# Substitutions in a minibinder against a HEPN domain protein

The target is a HEPN domain protein from Burkholderiaceae.

Target sequence: MSSTAQEFIECATALLRNAVNEPQFRAVCSRAYYGAFHAAHAFHQQLPVPGTVGHARGRHEQLIAQLSRPMIDRRNKEYAQSLAIGKSLRTLCDARVTADYDLTRHVDHALATQSTKLAATVLRSAT

Starting binder: SAAELSRRLAREVVAEGERLIADGGLSPAERARIRDRLIARVDEIYRRLQALQEADPDDKELDELMEALARVMRRLQGIPDAQ

Co-folded model of the target and the binder:
């Protein structure tokens, strides 16, 4: 499972190296998020108790909510990991939503770079 | 005290959750509404106990209550939405 997430993040990184236009920057954001989502989902599935879903609806929002409100012992290293991954996944998801759906907002190389770097951080934290 | 109240509320909401889980007589809509209310209460009480645990890391009763809340939460979050 983590190897599949790694492959998507490697793909985003390769796209970024050759990206010269906004559609390519948008594609990088989307691919980086997808890889990070799968890494985060695998991390969450291994926790002894899932986090609190609250009012979140939909697969992406539920995972972010659950990572952000863990129900495991705060003294376990996985607690801080869950919080950090959730925060990063929120940032990545917001960038992905912009890249995929907001044609009125400019998506630049900086956002694509941030997304790729943050996705790599999520993968390292999740494994 | 606030600590004793939080512990009592934790035991009460665990019992409420277990009763909902065991209750076969509710409609799906009723079950989902009670589920959502209990999820919110379990989450709130769990976070209050976390704060108490920070102040007293060696309190095994807090650990046990928080584990019970987490187990009930897992079961509550497994109750399907109304159609």
């Amino acid at each position: 499972m983590s190897s599949t997430a790694q492959e998507f993040i490697e793909c985003a990184t390769a796209l970024l190296r050759n990206a010269v236009n906004e559609p390519q920057f948008r594609a990088v954001c989307s691919r980086a998020y997808y890889g990070a989502f799968h890494a985060a989902h695998a991390f969450h599935q291994q926790l002894p108790v899932p986090g609190t879903v609250g009012h979140a609806r939909g697969r992406h929002e539920q995972l972010i909510a659950q990572l952000s409100r863990p129900m495991i012992d705060r003294r376990n290293k996985e607690y801080a990991q869950s919080l950090a991954i959730g925060k990063s996944l929120r940032t990545l998801c917001d960038a992905r939503v912009t890249a995929d759906y907001d044609l009125t907002r400019h998506v630049d190389h900086a956002l694509a770079t941030q997304s790729t770097k943050l996705a790599a951080t999520v993968l390292r934290s999740a494994t | 005290s606030a600590a004793e109240l939080s512990r009592r509320l934790a035991r009460e909401v665990v019992a409420e959750g277990e009763r909902l889980i065991a209750d076969g007589g509710l409609s799906p809509a009723e079950r989902a509404r009670i589920r959502d209310r209990l999820i919110a209460r379990v989450d709130e009480i769990y976070r209050r106990l976390q704060a108490l645990q920070e102040a007293d890391p060696d309190d095994k009763e807090l650990d046990e209550l928080m584990e019970a809340l987490a187990r009930v939460m897992r079961r509550l979050q497994g109750i399907p939405d109304a159609q």

All structures and effects on binding here are a prediction model's presumably reasonable guesses, not measurements.

## Mutant 1: D43E and Q77M

Binder D43 hydrogen-bonds to target T52 and forms a salt bridge with target R69, while binder Q77 bonds to the target backbone at G51 and V53. Do D43E and Q77M leave the target bound more firmly?

Result: No, far less firmly in the prediction, with no reliable pose. The longer glutamate may misplace the charge. The starting design stays.

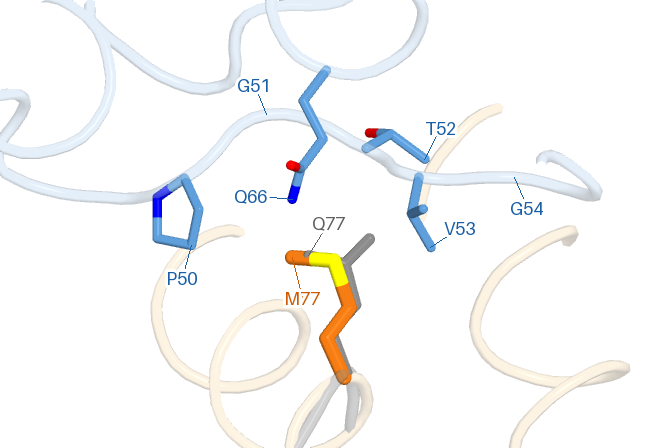
Q77M overlaid on the earlier pose near target G51 and V53, with the old side chain gray, the new orange and target residues blue. The close-ups each come from a single predicted structure, whose polar contacts are dashed; the description keeps to bonds found in a majority of the models.

## Mutant 2: M73Y and Q77M

In helix 3, binder M73 rests against target T52 and M71, a turn from binder Q77 and its backbone bonds. Should M73Y with Q77M bind worse?

Result: No, it is predicted to bind far better and becomes the best design so far. Binder Y73 covers target V49 through T52 and M71, and hydrogen-bonds to the G51 backbone, while binder M77 only grazes the target. The broad ring probably outweighs the lost bonds, though neither substitution is tested alone.

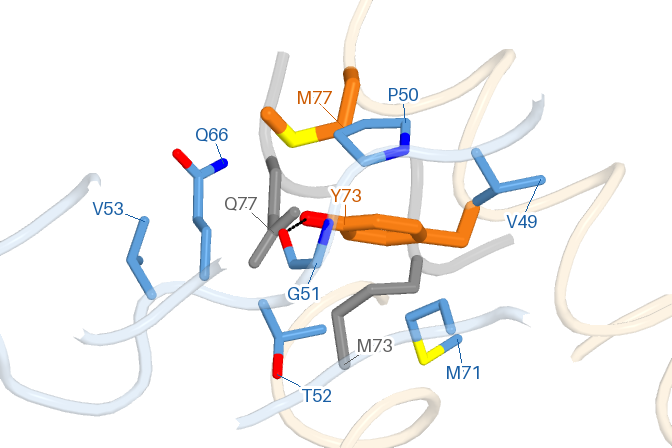
M73Y and Q77M beside target V49 through V53 and M71.

## Mutant 3: D43E and R74H

Binder D43 holds target T52 and R69, and binder R74 lies against target V49. Is binding lost with D43E and R74H?

Result: Yes, predicted binding declines sharply, and no dependable pose emerges. D43E appears in a second poor pair, suggesting that length matters alongside charge, although histidine may contribute.

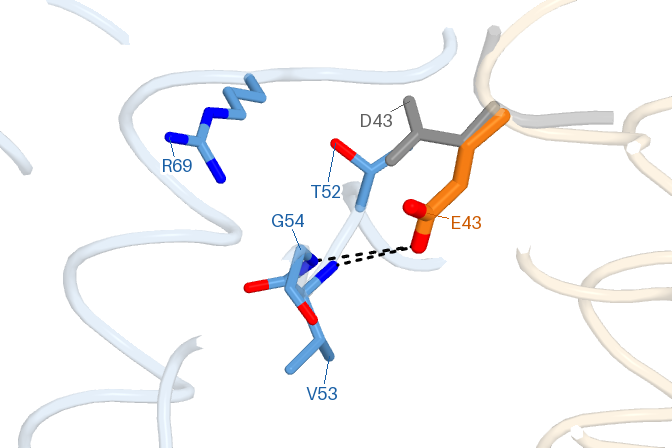
D43E near target T52 and R69.

## Mutant 4: Y46F and R47G

In helix 2, binder Y46 touches target M71 and bonds to its backbone. Binder R47 hydrogen-bonds to target T52 and the backbone of R69 and P70. Do Y46F and R47G tighten the hold?

Result: No, the modelled hold is much weaker. The pose shifts: binder F46 meets target R69 and M71, G47 makes little contact, and binder D43 loses its salt bridge. Removing both hydrogen-bonding groups probably lets the helix slide.

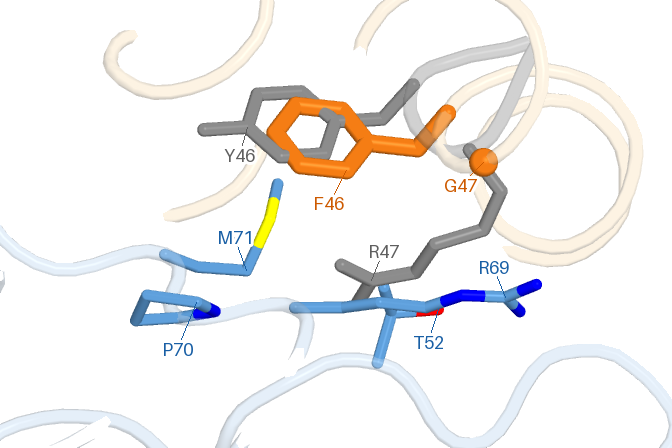
Y46F and R47G near target R69 and M71, with the old binder laid onto the new pose.

## Mutant 5: R47K and E54V

Binder R47 links two target loops, and binder E54 pairs with target R74. Should R47K with E54V bind worse than the best design so far?

Result: Yes, far worse by prediction, without a settled pose. Lysine keeps the charge but probably cannot reproduce arginine's spread of hydrogen bonds, and valine cannot form a salt bridge.

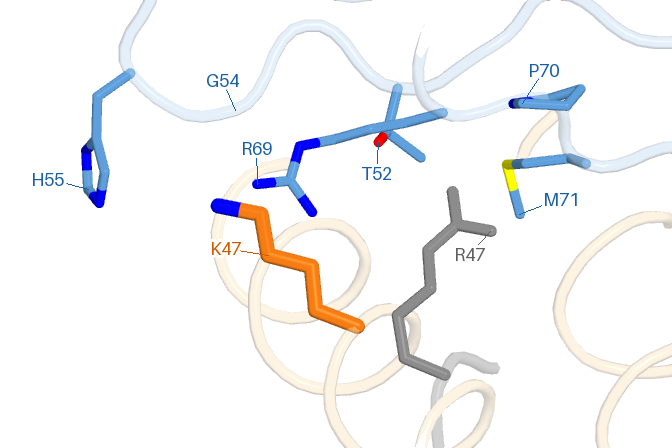
R47K near target T52, R69 and P70.

## Mutant 6: D43N and Y46R

Binder D43 pairs with target R69, and binder Y46 leans on target M71. Do D43N and Y46R cost binding?

Result: Yes, computed binding falls steeply and the placement is uncertain. Removing an acid and adding an arginine plausibly suits this arginine-rich site poorly.

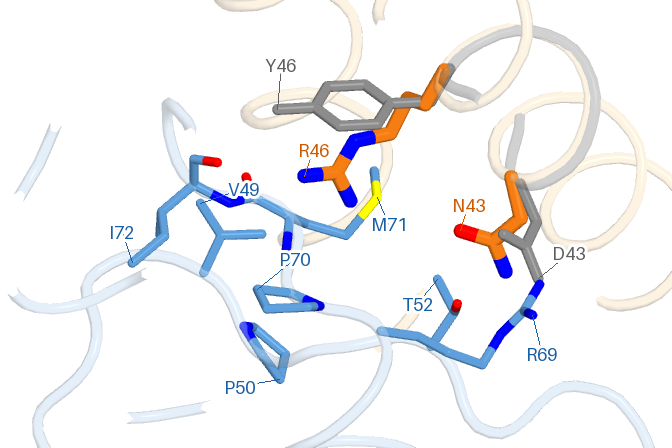
D43N and Y46R overlaid on the earlier pose near target R69 and M71.

## Mutant 7: D43Q and A70S

Binder D43 engages target T52 and R69, while binder A70 contacts target V49 in the starting design. Is the target held more firmly with D43Q and A70S?

Result: No, far less firmly in the model, which finds no convincing pose. Glutamine gives up the charge, and serine may be too polar beside valine.

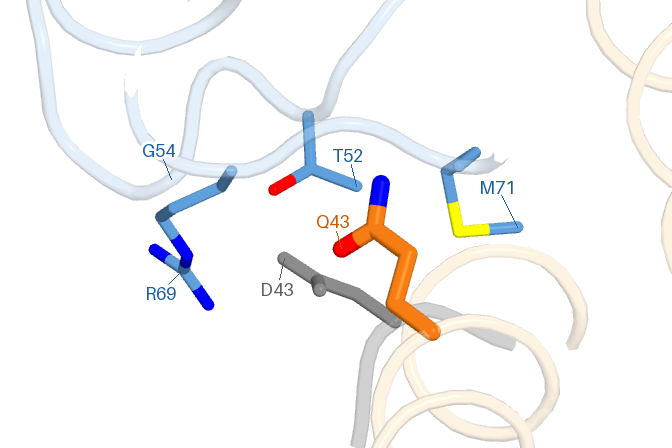
D43Q near target T52 and R69.

## Mutant 8: V42N and P57W

Binder V42 brushes target M71, and the backbone of binder loop residue P57 hydrogen-bonds to target R75. Should V42N with P57W bind worse?

Result: Yes, it is expected to bind much worse, and its pose is unresolved. Asparagine may unsettle helix 2, or losing proline may loosen the loop.

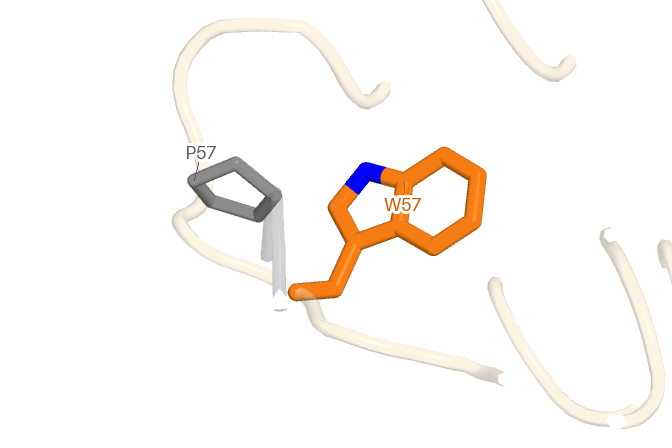
P57W overlaid on the earlier pose, with no target residue close enough to draw.

## Mutant 9: Q53R and M77Q

Binder Q53 lightly contacts target D73, R74 and R75, and binder M77 skims target P50 and Q66. Is binding lost with Q53R and the reversion M77Q?

Result: Yes, predicted binding drops greatly, with no trustworthy pose. The target's arginines may repel the new one, but the reversion could also matter.

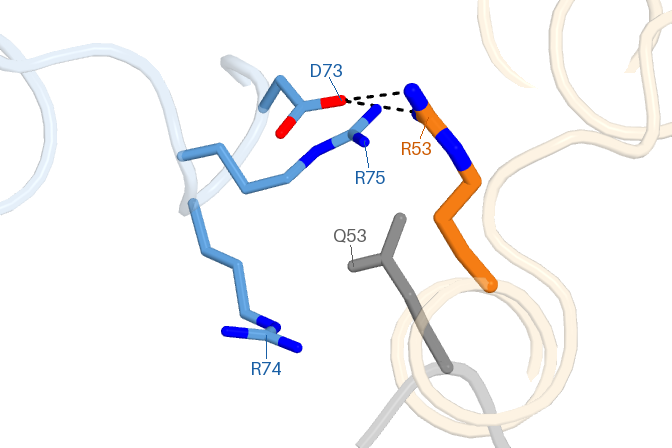
Q53R near target D73, R74 and R75.

## Mutant 10: V42I and L52Q

In helix 2, binder V42 only grazes target M71, and binder L52 has no lasting target contact. Do V42I and L52Q give a firmer hold?

Result: Yes, the predicted hold is firmer, and both substitutions join the best design so far. Binder I42 still just brushes target M71, and Q52 gains no consistent partner, so the contacts do not explain the improvement.

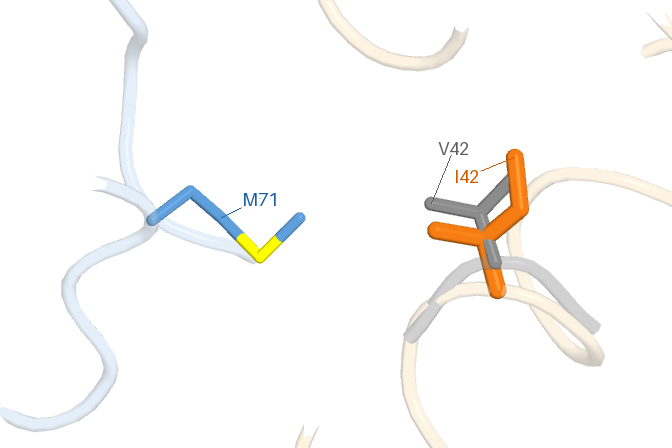
V42I beside target M71.

## Mutant 11: R47Y and Y73M

Binder R47 bonds to the target backbone at R69 and P70, and binder Y73 does so at G51. Should R47Y with Y73M bind worse?

Result: Yes, far worse in the model, with no clear pose. The pair likely weakens the attachment of both helices at once.

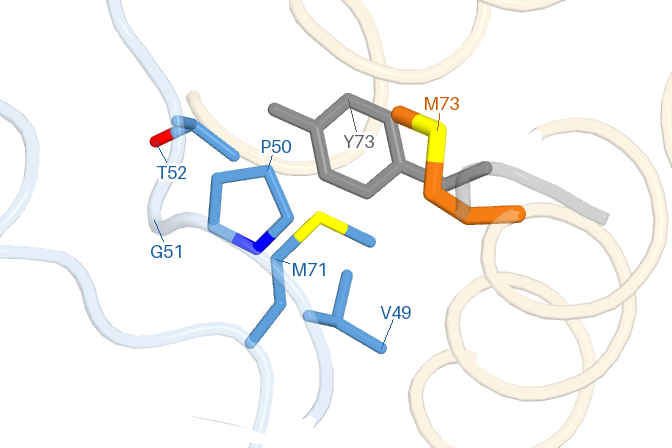
Y73M near target V49 through T52 and M71.

## Mutant 12: R47L and E54Q

Binder R47 bonds to target T52, R69 and P70, while binder E54 forms a salt bridge with target R74. Does binding suffer with R47L and E54Q?

Result: Yes, computed binding declines greatly. In a shifted pose, binder L47 scarcely reaches target R69, binder Q54 has no steady partner, and binder D43 and D63 lose their salt bridges. The original polar contacts probably keep the helix aligned.

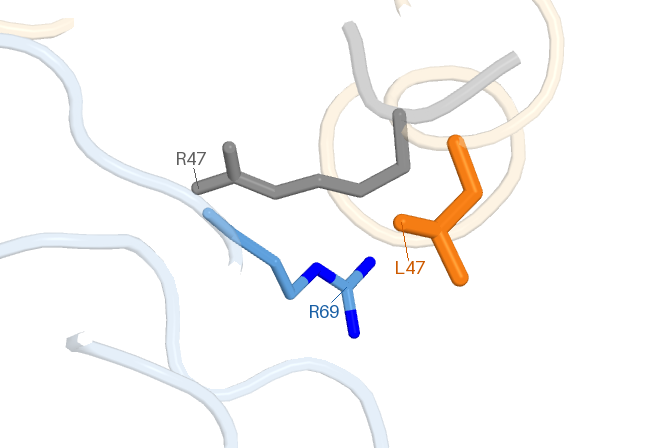
R47L beside target R69, with the old binder laid onto the new pose.

## Mutant 13: Y46F and A70E

Binder Y46 rests on target M71, and binder A70 lightly touches target V49 and M71. Do Y46F and A70E strengthen binding?

Result: No, predicted binding is far weaker and the pose is uncertain. Glutamate may be unwelcome beside these nonpolar residues, and the missing tyrosine hydroxyl may also count.

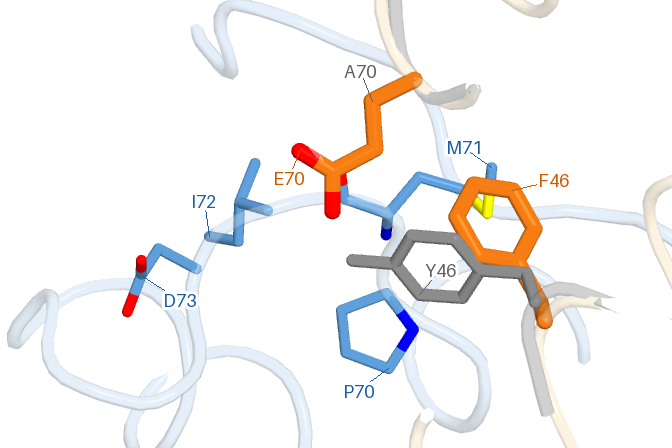
Y46F and A70E overlaid on the earlier pose near target M71 and I72.

## Mutant 14: R47Y and D63Q

Binder R47 bridges the target's loops, and binder D63, in helix 3, pairs with target R75. Should R47Y with D63Q bind worse?

Result: Yes, it is expected to bind far worse. Binder Y47 lies against target R69 without hydrogen bonds, binder Q63 merely skims target R74, and binder D43 loses its salt bridge. Ring packing apparently cannot replace these polar links.

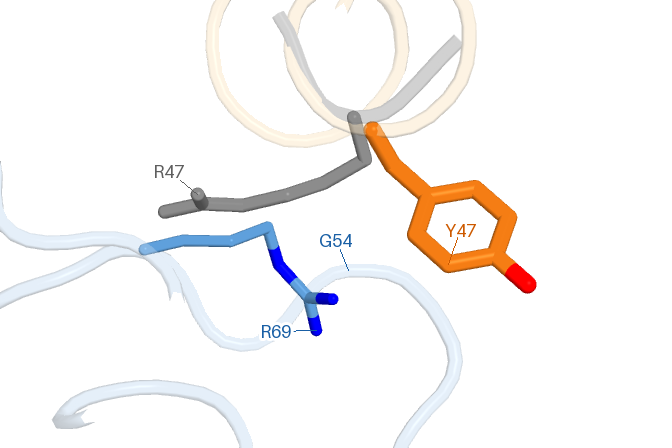
R47Y near target G54 and R69, with the old binder laid onto the new pose.

## Mutant 15: Y46L and E54W

Binder Y46 contacts target M71, and binder E54 pairs with target R74. Is binding lost with Y46L and E54W?

Result: Yes, modelled binding falls sharply, leaving no reliable pose. Leucine may cover the methionine less well, and tryptophan offers no countercharge.

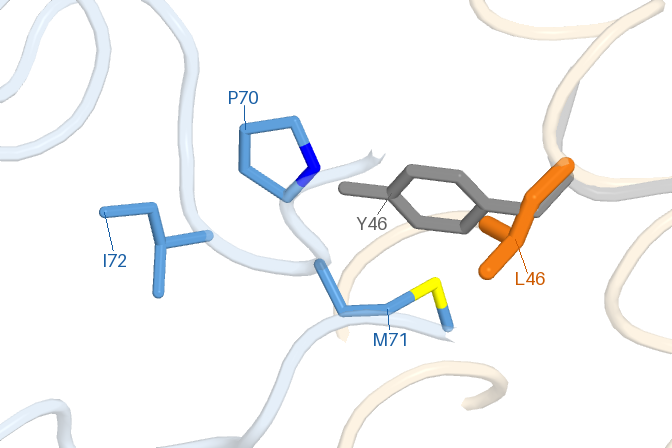
Y46L overlaid on the earlier pose near target P70, M71 and I72.

## Mutant 16: D43R and Q50R

Binder D43 pairs with target R69, and binder Q50 hydrogen-bonds to target Y79. Do D43R and Q50R leave the target bound more firmly?

Result: No, far less firmly by prediction, and in a different pose. Binder R43 now meets target V49 and M71, while binder R50 reaches target P50, V53 and Q62. Charge repulsion probably disfavors the original arrangement.

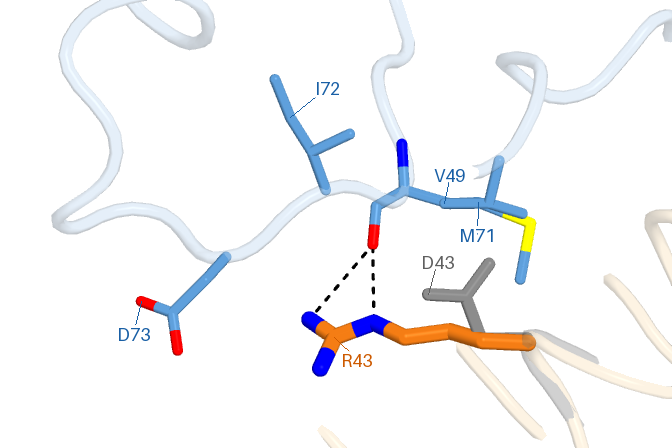
D43R near target V49 and M71, with the old binder laid onto the new pose.

## What this target wants

The best design overall is mutant 10, carrying V42I, L52Q, M73Y and Q77M. It is predicted to bind far better than the start, with a confidently modelled interface.

Final binder: SAAELSRRLAREVVAEGERLIADGGLSPAERARIRDRLIARIDEIYRRLQAQQEADPDDKELDELMEALARVYRRLMGIPDAQ

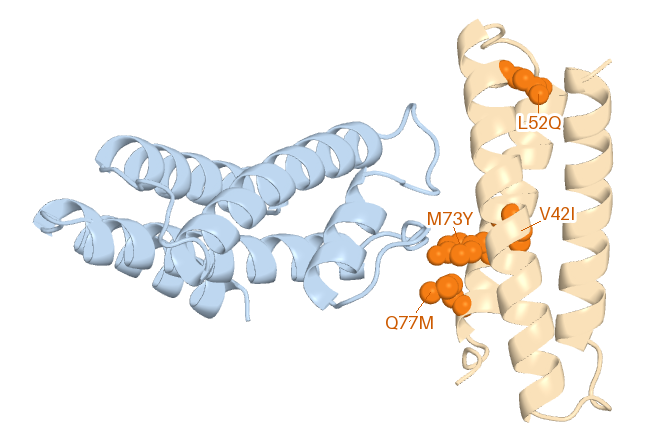
The final complex, with the target pale blue, the binder pale orange and the substituted side chains as orange spheres.

The predictions favor acids facing the target's arginines: binder D43, E54 and D63 pair with target R69, R74 and R75, respectively. They also favor binder R47 despite the like charge nearby, probably because it hydrogen-bonds to two target loops. Binder Q50 adds a bond to target Y79.

Tyrosines suit the nonpolar surface. Binder Y46 and Y73 both contact target M71, and Y73 also covers target V49 and P50 and bonds to the G51 backbone. Binder R74 adds packing against target V49.

The predictions disfavor lengthening, neutralizing or reversing the acid at binder position 43, replacing binder Y46, R47 or E54, and putting polar side chains at binder position 70. Because every mutant changes two residues, these preferences for individual positions remain inferences.